# Nanobody mutations against Sharpea flavodoxin

The nanobody covered a surface of Sharpea flavodoxin made of a helix bearing aromatic and polar side chains, a turn between two strands, and neighbouring loops containing tyrosine, tryptophan and glycine. All structures and binding outcomes described here were computed, not measured.

Target sequence: MKSVIAYFSHRGYNCVDGKVKYLEKGNTEIVAHMIACVSHLPLFKIEPESNYPDNFYEYLNITQQELANKAYPQLKGYLHDHYDEIYLGFPNYWGTMPRAVFSFLKELDDNNVVIHPFITHDGGDYGSSLTDIKTLCPHATITEPLSLKCTHIKCQLSAIETWVKKGSHD

Starting nanobody: QVQLQESGGGLVQAGGSLRLSCAASGNISSRTLFGWYRQAPGKEREFVAGISLDDTEYADSVKGRFTISRDNAKNTVYLQMNSLKPEDTAVYYCAAYRWYRSGMYWGQGTQVTVSS

Predicted structure:
Amino acid sequence: MKSVIAYFSHRGYNCVDGKVKYLEKGNTEIVAHMIACVSHLPLFKIEPESNYPDNFYEYLNITQQELANKAYPQLKGYLHDHYDEIYLGFPNYWGTMPRAVFSFLKELDDNNVVIHPFITHDGGDYGSSLTDIKTLCPHATITEPLSLKCTHIKCQLSAIETWVKKGSHD
Amino acid sequence: QVQLQESGGGLVQAGGSLRLSCAASGNISSRTLFGWYRQAPGKEREFVAGISLDDTEYADSVKGRFTISRDNAKNTVYLQMNSLKPEDTAVYYCAAYRWYRSGMYWGQGTQVTVSS
Repeated sequence: MKSVIAYFSHRGYNCVDGKVKYLEKGNTEIVAHMIACVSHLPLFKIEPESNYPDNFYEYLNITQQELANKAYPQLKGYLHDHYDEIYLGFPNYWGTMPRAVFSFLKELDDNNVVIHPFITHDGGDYGSSLTDIKTLCPHATITEPLSLKCTHIKCQLSAIETWVKKGSHD
Repeated sequence: QVQLQESGGGLVQAGGSLRLSCAASGNISSRTLFGWYRQAPGKEREFVAGISLDDTEYADSVKGRFTISRDNAKNTVYLQMNSLKPEDTAVYYCAAYRWYRSGMYWGQGTQVTVSS
């Protein structure tokens, strides 16, 4: 059985409860490391080839335009091997996942793969992301997602551990 | 749902001033972020100024000349534009954003034309 934690996370300015704050690690990256601590699985960071601007309002504009244009941004790397199990992490952007995650999934071998989604958000839950994952990966099994509100992430280790152990029995 | 209506655009000579207004209605709170963006013909839309709960931000090209502000009692966002240059000529759009909701809400835009 070959398993990996694949995630997209934005380092830099983010919106936290109506305020624009600089985060050295995005919330999704923090969750991904918590999952790695519990599961001992390797991490794979989903990274766009092109750098996004540091300015938060420019970042909003660019990420919204990517979604509207149905863009598939080029990534720095992709998974080349087959995996049986993928923990897939991303923040909720505009009601779904970042377009970089669409690029990642478009190139994924979805045969005989189980996808465990984990989503960070500030109140929007997972939106339409599960539907979008199934559209891109019609042969994958998509399990019950972990949905984490950004304000509570650091106190959620027990919930994360329970979710990881439940997914391994499926 | 949010509706935005811009006003205050027009023709002005270089070095002049204009004040844009953006009247917001609908599901608005003090935590709603607002921004001004602009688009010149044949150019991509670019950021001008943004306002959050506790801070403001400006594009480098307008720092020191433009000021964004908000009046929560009137649900109105302003862009004071001073020392205008021909390069500032564009359609100016007001936008409202809440990260956890789908979509960025946009006004219809107001034309600003700066003659040399």

Numbering is sequential along each chain and follows no antibody scheme. Every mutation was made in the nanobody, and each design was compared with its parent, the best design up to that point.

## Phe34 to Lys and Ser52 to Gly

Phe34 in CDR1 grazed target Tyr57, while Ser52 in CDR2 lightly touched target Gly18, Val20 and Tyr57. The modelled interaction got weaker. The Gly52 backbone and binder Asp55 both gained hydrogen bonds to target Tyr57, but binder Leu33 lost its packing against target Gly18. Added flexibility or the new charge may have outweighed the gains.

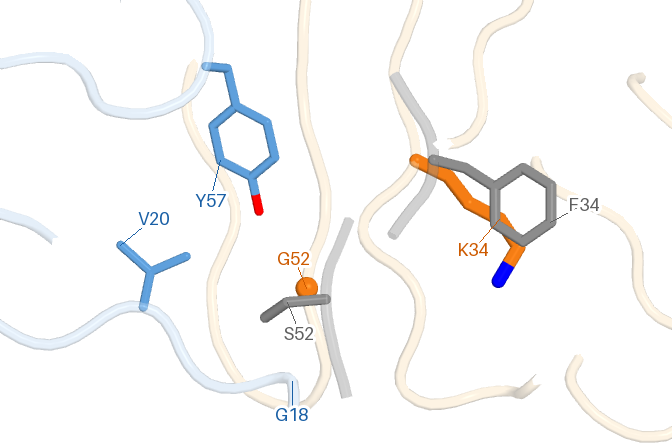
Ser52 to Gly and Phe34 to Lys, with old side chains gray, new ones orange, and target Gly18, Val20 and Tyr57 blue. Throughout, dashed lines are the polar contacts of just the one model drawn; some don't hold up in repeat predictions, and the text doesn't count them.

## Arg31 to Tyr and Leu33 to Thr

In CDR1, Arg31 formed a salt bridge with target Asp17, and Leu33 lay against target Cys15, Gly18, Phe56 and Tyr57. Replacing both made the modelled interaction far weaker. No reliable pose emerged, perhaps because a charge pair and a hydrophobic contact were removed together.

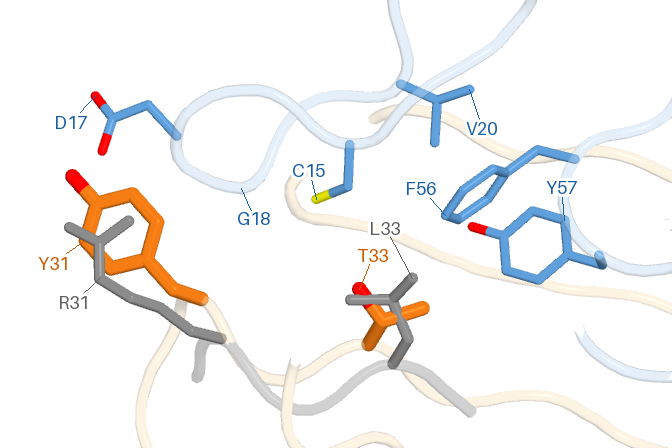
Leu33 to Thr and Arg31 to Tyr near target Cys15, Asp17, Phe56 and Tyr57.

## Leu53 to Tyr and Tyr97 to Arg

Leu53 in CDR2 touched target Lys19 and shared a backbone hydrogen bond with target Gly18. Tyr97 in CDR3 rested on target Leu60 and Trp94. The predicted interaction weakened sharply, leaving the nanobody's placement uncertain. Arginine probably suited that hydrophobic patch poorly, though neither mutation was tried alone.

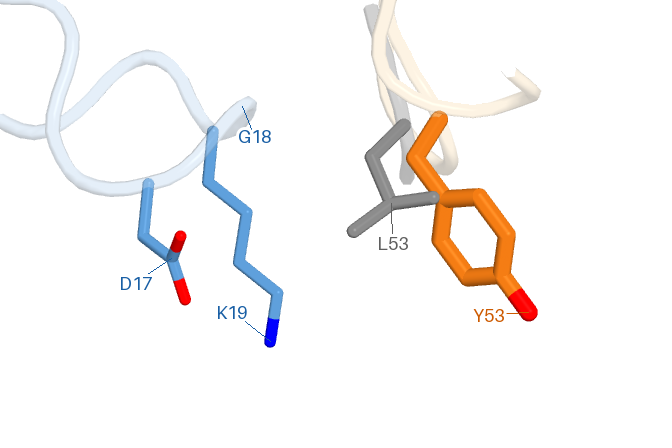
Leu53 to Tyr, laid onto the parent's pose, beside target Asp17, Gly18 and Lys19.

## Ser52 to Gly and Ser102 to Gly

Ser52 brushed target Gly18, Val20 and Tyr57, and Ser102 in CDR3 just reached target Trp94 and Gly95. The result was a weaker modelled interaction. Gly52 again hydrogen-bonded to target Tyr57, but binder Leu33 stopped packing against that ring. Two glycines may have left the loops too loose.

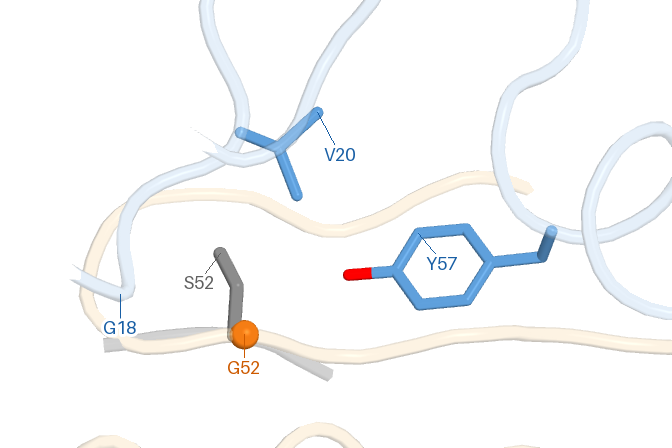
Ser52 to Gly with target Gly18, Val20 and Tyr57.

## Gly50 to Ser and Tyr97 to Ser

Gly50 in CDR2 made marginal contact with target Tyr57, while Tyr97 covered target Leu60 and Trp94. With two serines, the modelled interaction became much weaker, and no dependable pose was found. Lost aromatic packing at position 97 or crowding at position 50 could have been responsible.

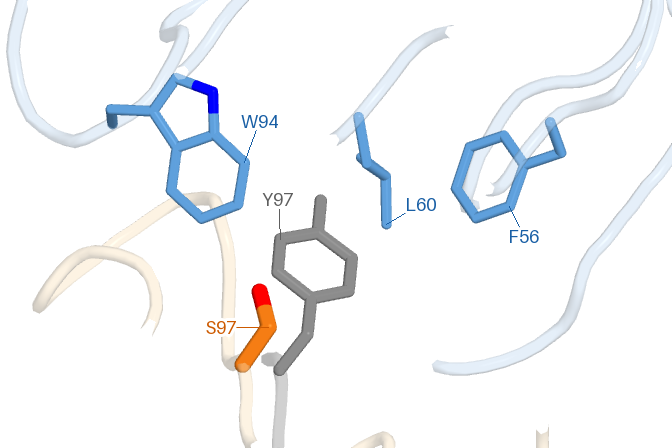
Tyr97 to Ser near target Phe56, Leu60 and Trp94.

## Phe34 to Ile and Ser52 to Thr

Both original residues skimmed target Tyr57, with Ser52 also near target Gly18 and Val20. This pair weakened the modelled interaction. Thr52 packed against target Val20, but binder Leu53 lost its backbone bond to target Gly18 and its packing with Lys19. The branched threonine may have displaced CDR2.

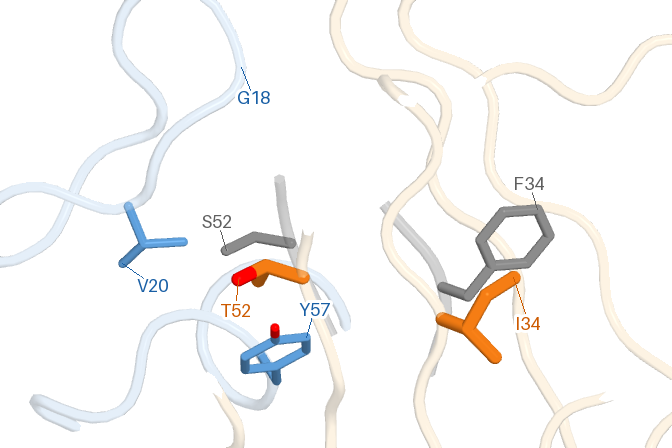
Ser52 to Thr and Phe34 to Ile beside target Gly18, Val20 and Tyr57.

## Leu33 to Val and Glu57 to Gln

Leu33 spanned target Cys15, Gly18, Phe56 and Tyr57. Glu57 in CDR2 hydrogen-bonded to target Asn55 and leaned on target Tyr57. The modelled interaction was essentially unchanged, so the starting design remained the parent. Val33 retained only target Tyr57, whereas Gln57 added a hydrogen bond to the target Phe56 backbone. Gains and losses plausibly cancelled.

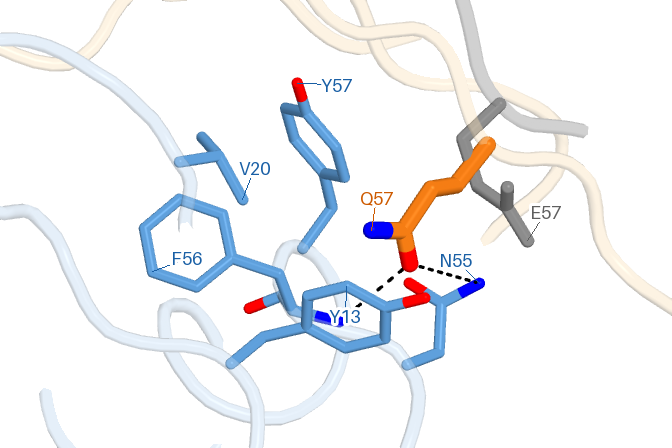
Glu57 to Gln with target Asn55, Phe56 and Tyr57.

## Phe34 to Ile and Ser102 to Trp

Phe34 sat at the edge of target Tyr57, and Ser102 scarcely met target Trp94 and Gly95. The modelled interaction got stronger, and both mutations were carried forward. Trp102 packed against target Trp94, Gly95 and Gly124, while Ile34 stayed peripheral. The large ring probably helped by covering loop surface beyond serine's reach, although its effect was not isolated.

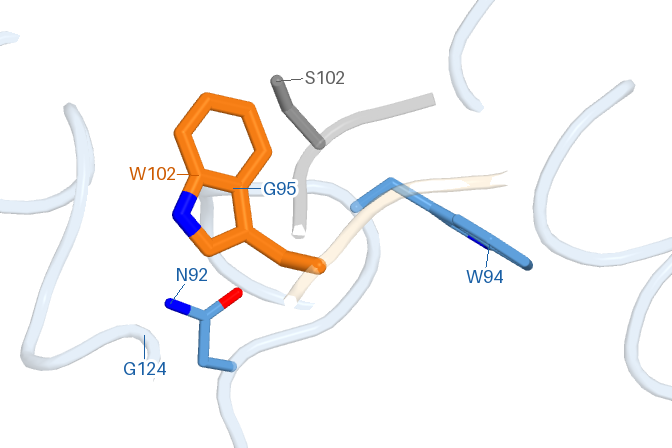
Ser102 to Trp beside target Asn92, Trp94, Gly95 and Gly124.

## Leu53 to Arg and Glu57 to Ser

Leu53 engaged target Gly18 and Lys19, and Glu57 lay against target Tyr57. Together these mutations strengthened the modelled interaction, giving a new parent. Ser57 kept the tyrosine contact and hydrogen-bonded to target Asn55, which Glu57 had ceased to do. Arg53 put positive charge near target Lys19, normally unfavorable, so the small neutral serine seemed the likelier contributor.

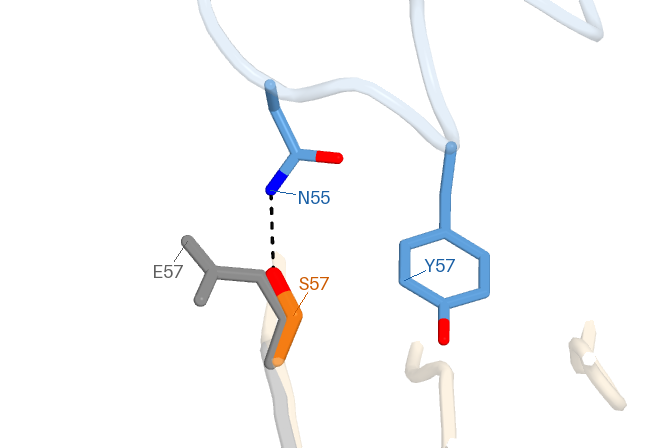
Glu57 to Ser with target Asn55 and Tyr57.

## Gly50 to Asp and Asp54 to Glu

These CDR2 residues made only faint contacts, Gly50 with target Tyr57 and Asp54 with target Lys19. A far weaker modelled interaction followed, without a trustworthy pose. Position 50 may have lacked room for a side chain, particularly a charged one.

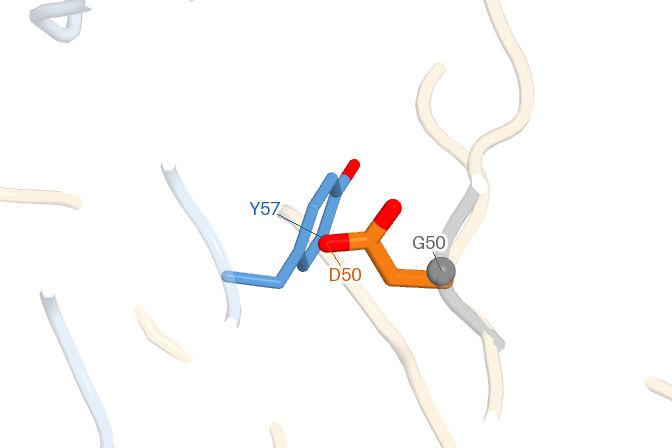
Gly50 to Asp, laid onto the parent's pose, next to target Tyr57.

## Trp99 to Ser and Gly103 to Leu

In CDR3, Trp99 contacted target Cys15, Asp17, Gly18 and Asp122, while Gly103 grazed target Trp94. The modelled interaction grew stronger, and this design became the parent. Ser99 kept only target Cys15, and Leu103 remained marginal. However, binder Arg101 gained a backbone-to-backbone hydrogen bond with target Asp122, and it joined binder Tyr100 against target Gly123. Removing the bulky ring may have let CDR3 settle onto that loop.

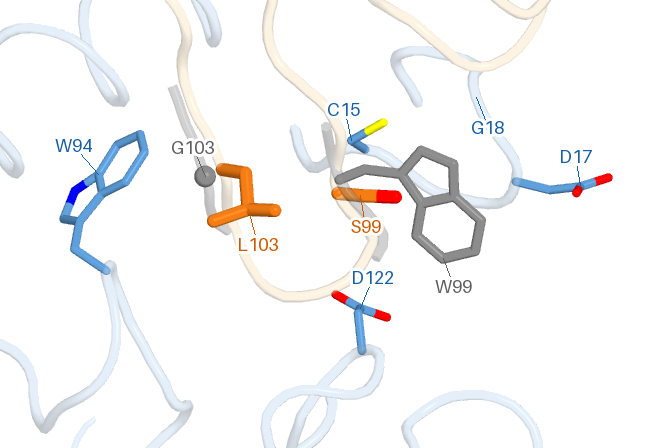
Trp99 to Ser and Gly103 to Leu among target Cys15, Asp17, Gly18, Trp94 and Asp122.

## Gly50 to Leu and Ser57 to Leu

Gly50 bordered target Tyr57, and Ser57 touched that ring while hydrogen-bonding to target Asn55. The predicted interaction got much weaker, and the pose was unresolved. Leucine's side chain could not replace serine's hydrogen bond, and the added bulk probably crowded the tyrosine.

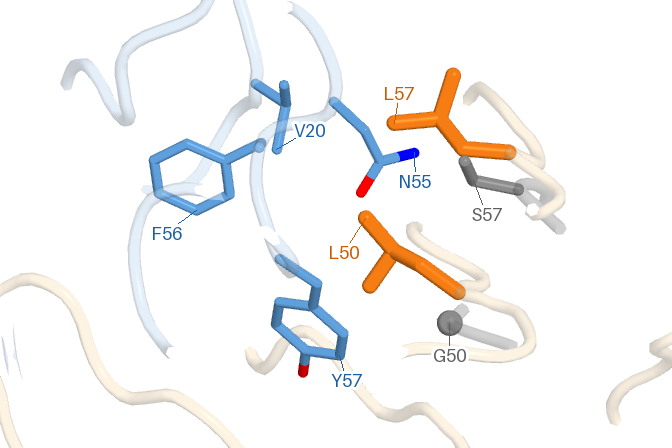
Ser57 to Leu and Gly50 to Leu near target Val20, Asn55, Phe56 and Tyr57.

## Leu33 to Val and Arg53 to Glu

Leu33 now contacted target Cys15, Gly18, Val20, Phe56 and Tyr57, and Arg53 lay along target Lys19. The modelled interaction came out weaker. Val33 again reached only the tyrosine. Glu53 touched target Lys19 without forming a salt bridge, and binder Asp54 lost its own bridge to that lysine. Apparently nothing offset valine's reduced packing this time.

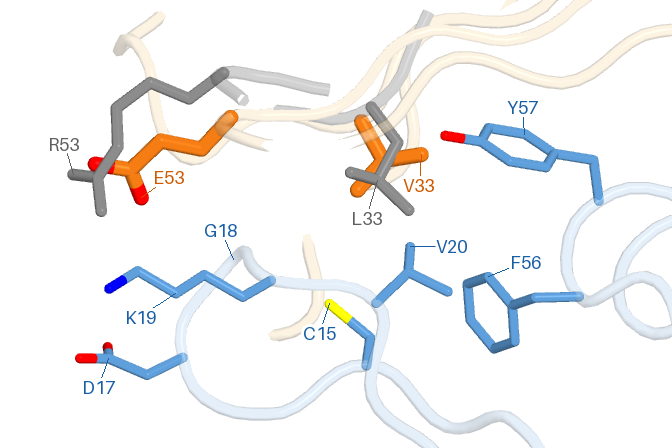
Leu33 to Val and Arg53 to Glu with target Cys15, Lys19, Val20, Phe56 and Tyr57.

## Leu33 to Trp and Arg53 to Trp

Leu33 bridged the target's turn and helix, while Arg53 flanked target Lys19. Two tryptophans left the modelled interaction far weaker. Trp33 met target Lys19, Val20, Phe56 and Tyr57, but Trp53 found no consistent partner. Binder Arg31 lost its salt bridge to target Asp17, and binder Ile51 its backbone bond to target Tyr57, suggesting that oversized rings had disturbed the fit.

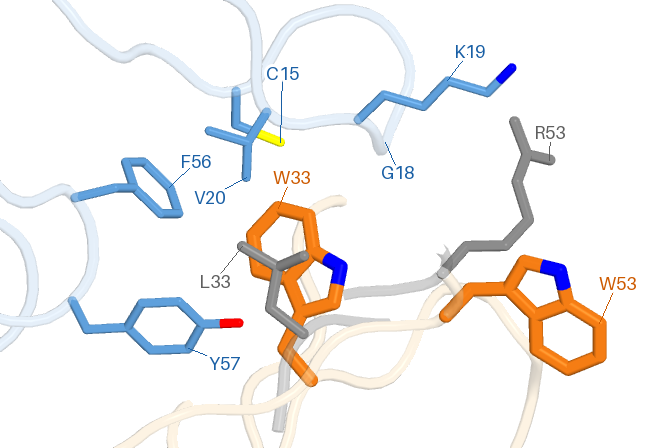
Leu33 to Trp and Arg53 to Trp beside target Cys15, Lys19, Val20, Phe56 and Tyr57.

## Ser57 to Glu and Met104 to Leu

Ser57 contacted target Asn55 and Tyr57, and Met104 in CDR3 lay across target Leu60 and Trp94. Relative to the parent, the modelled interaction weakened. Glu57 preserved serine's contacts, but Leu104 no longer packed against target Leu60. Leucine's shorter reach or the restored negative charge could explain the decline.

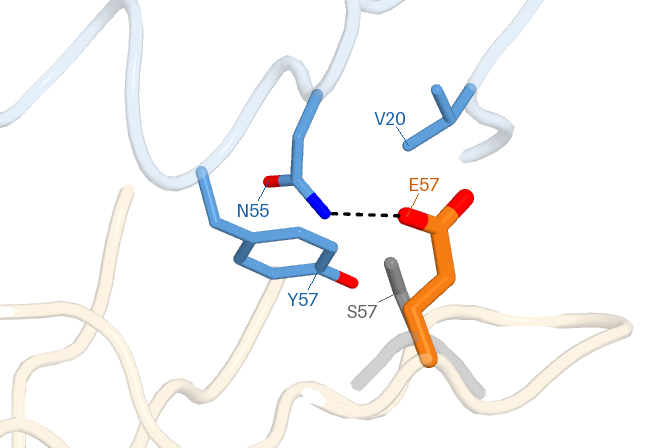
Ser57 to Glu near target Val20, Asn55 and Tyr57.

## Tyr97 to Asp and Arg101 to Lys

Tyr97 nestled among target Cys15, Phe56, Leu60 and Trp94. Arg101 bonded to the target Asp122 backbone and covered target Gly123 and Gly124. The modelled interaction weakened greatly. Asp97 only brushed target Leu60, and Lys101 only target Trp94. A carboxylate facing hydrophobic surface probably unsettled CDR3, though the lysine may have contributed.

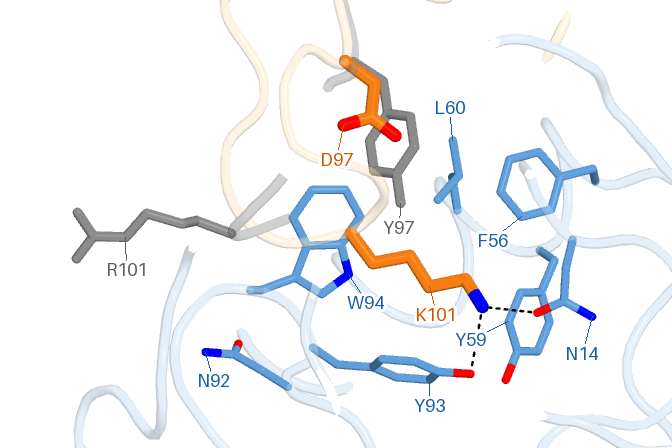
Arg101 to Lys and Tyr97 to Asp, with the parent laid onto the new pose, near target Phe56, Leu60, Tyr93 and Trp94.

## The resulting nanobody

The best design combined Phe34 to Ile, Leu53 to Arg, Glu57 to Ser, Trp99 to Ser, Ser102 to Trp and Gly103 to Leu. Its modelled interaction was far stronger than the starting design's, and its interface was predicted with confidence.

Final nanobody: QVQLQESGGGLVQAGGSLRLSCAASGNISSRTLIGWYRQAPGKEREFVAGISRDDTSYADSVKGRFTISRDNAKNTVYLQMNSLKPEDTAVYYCAAYRSYRWLMYWGQGTQVTVSS

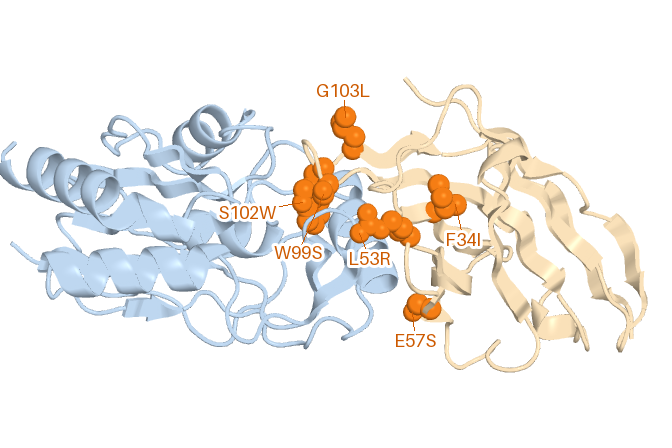
The whole final complex, with the target pale blue, the nanobody pale orange and the mutated side chains as orange spheres.

## What this target wanted

The predictions favored large aromatic or hydrophobic side chains over target Leu60 and Trp94, supplied by binder Tyr97, Trp102 and Met104. A small residue at binder position 99 accompanied backbone pairing between binder Arg101 and target Asp122.

Around target Tyr57, they favored a binder with medium-sized hydrophobic Leu33, minimal Gly50, and small polar Ser52 and Ser57. Framework residues Tyr37, Arg45 and Phe47, never mutated, held the target helix, while binder Arg31 and Asp54 formed salt bridges with target Asp17 and Lys19, respectively.

Because mutations came in pairs, individual preferences remained inferences. Within that limit, the predictions favored avoiding any side chain at binder position 50, glycine or threonine at 52, tryptophan or uncompensated shortening at 33, and small or charged replacements for Tyr97.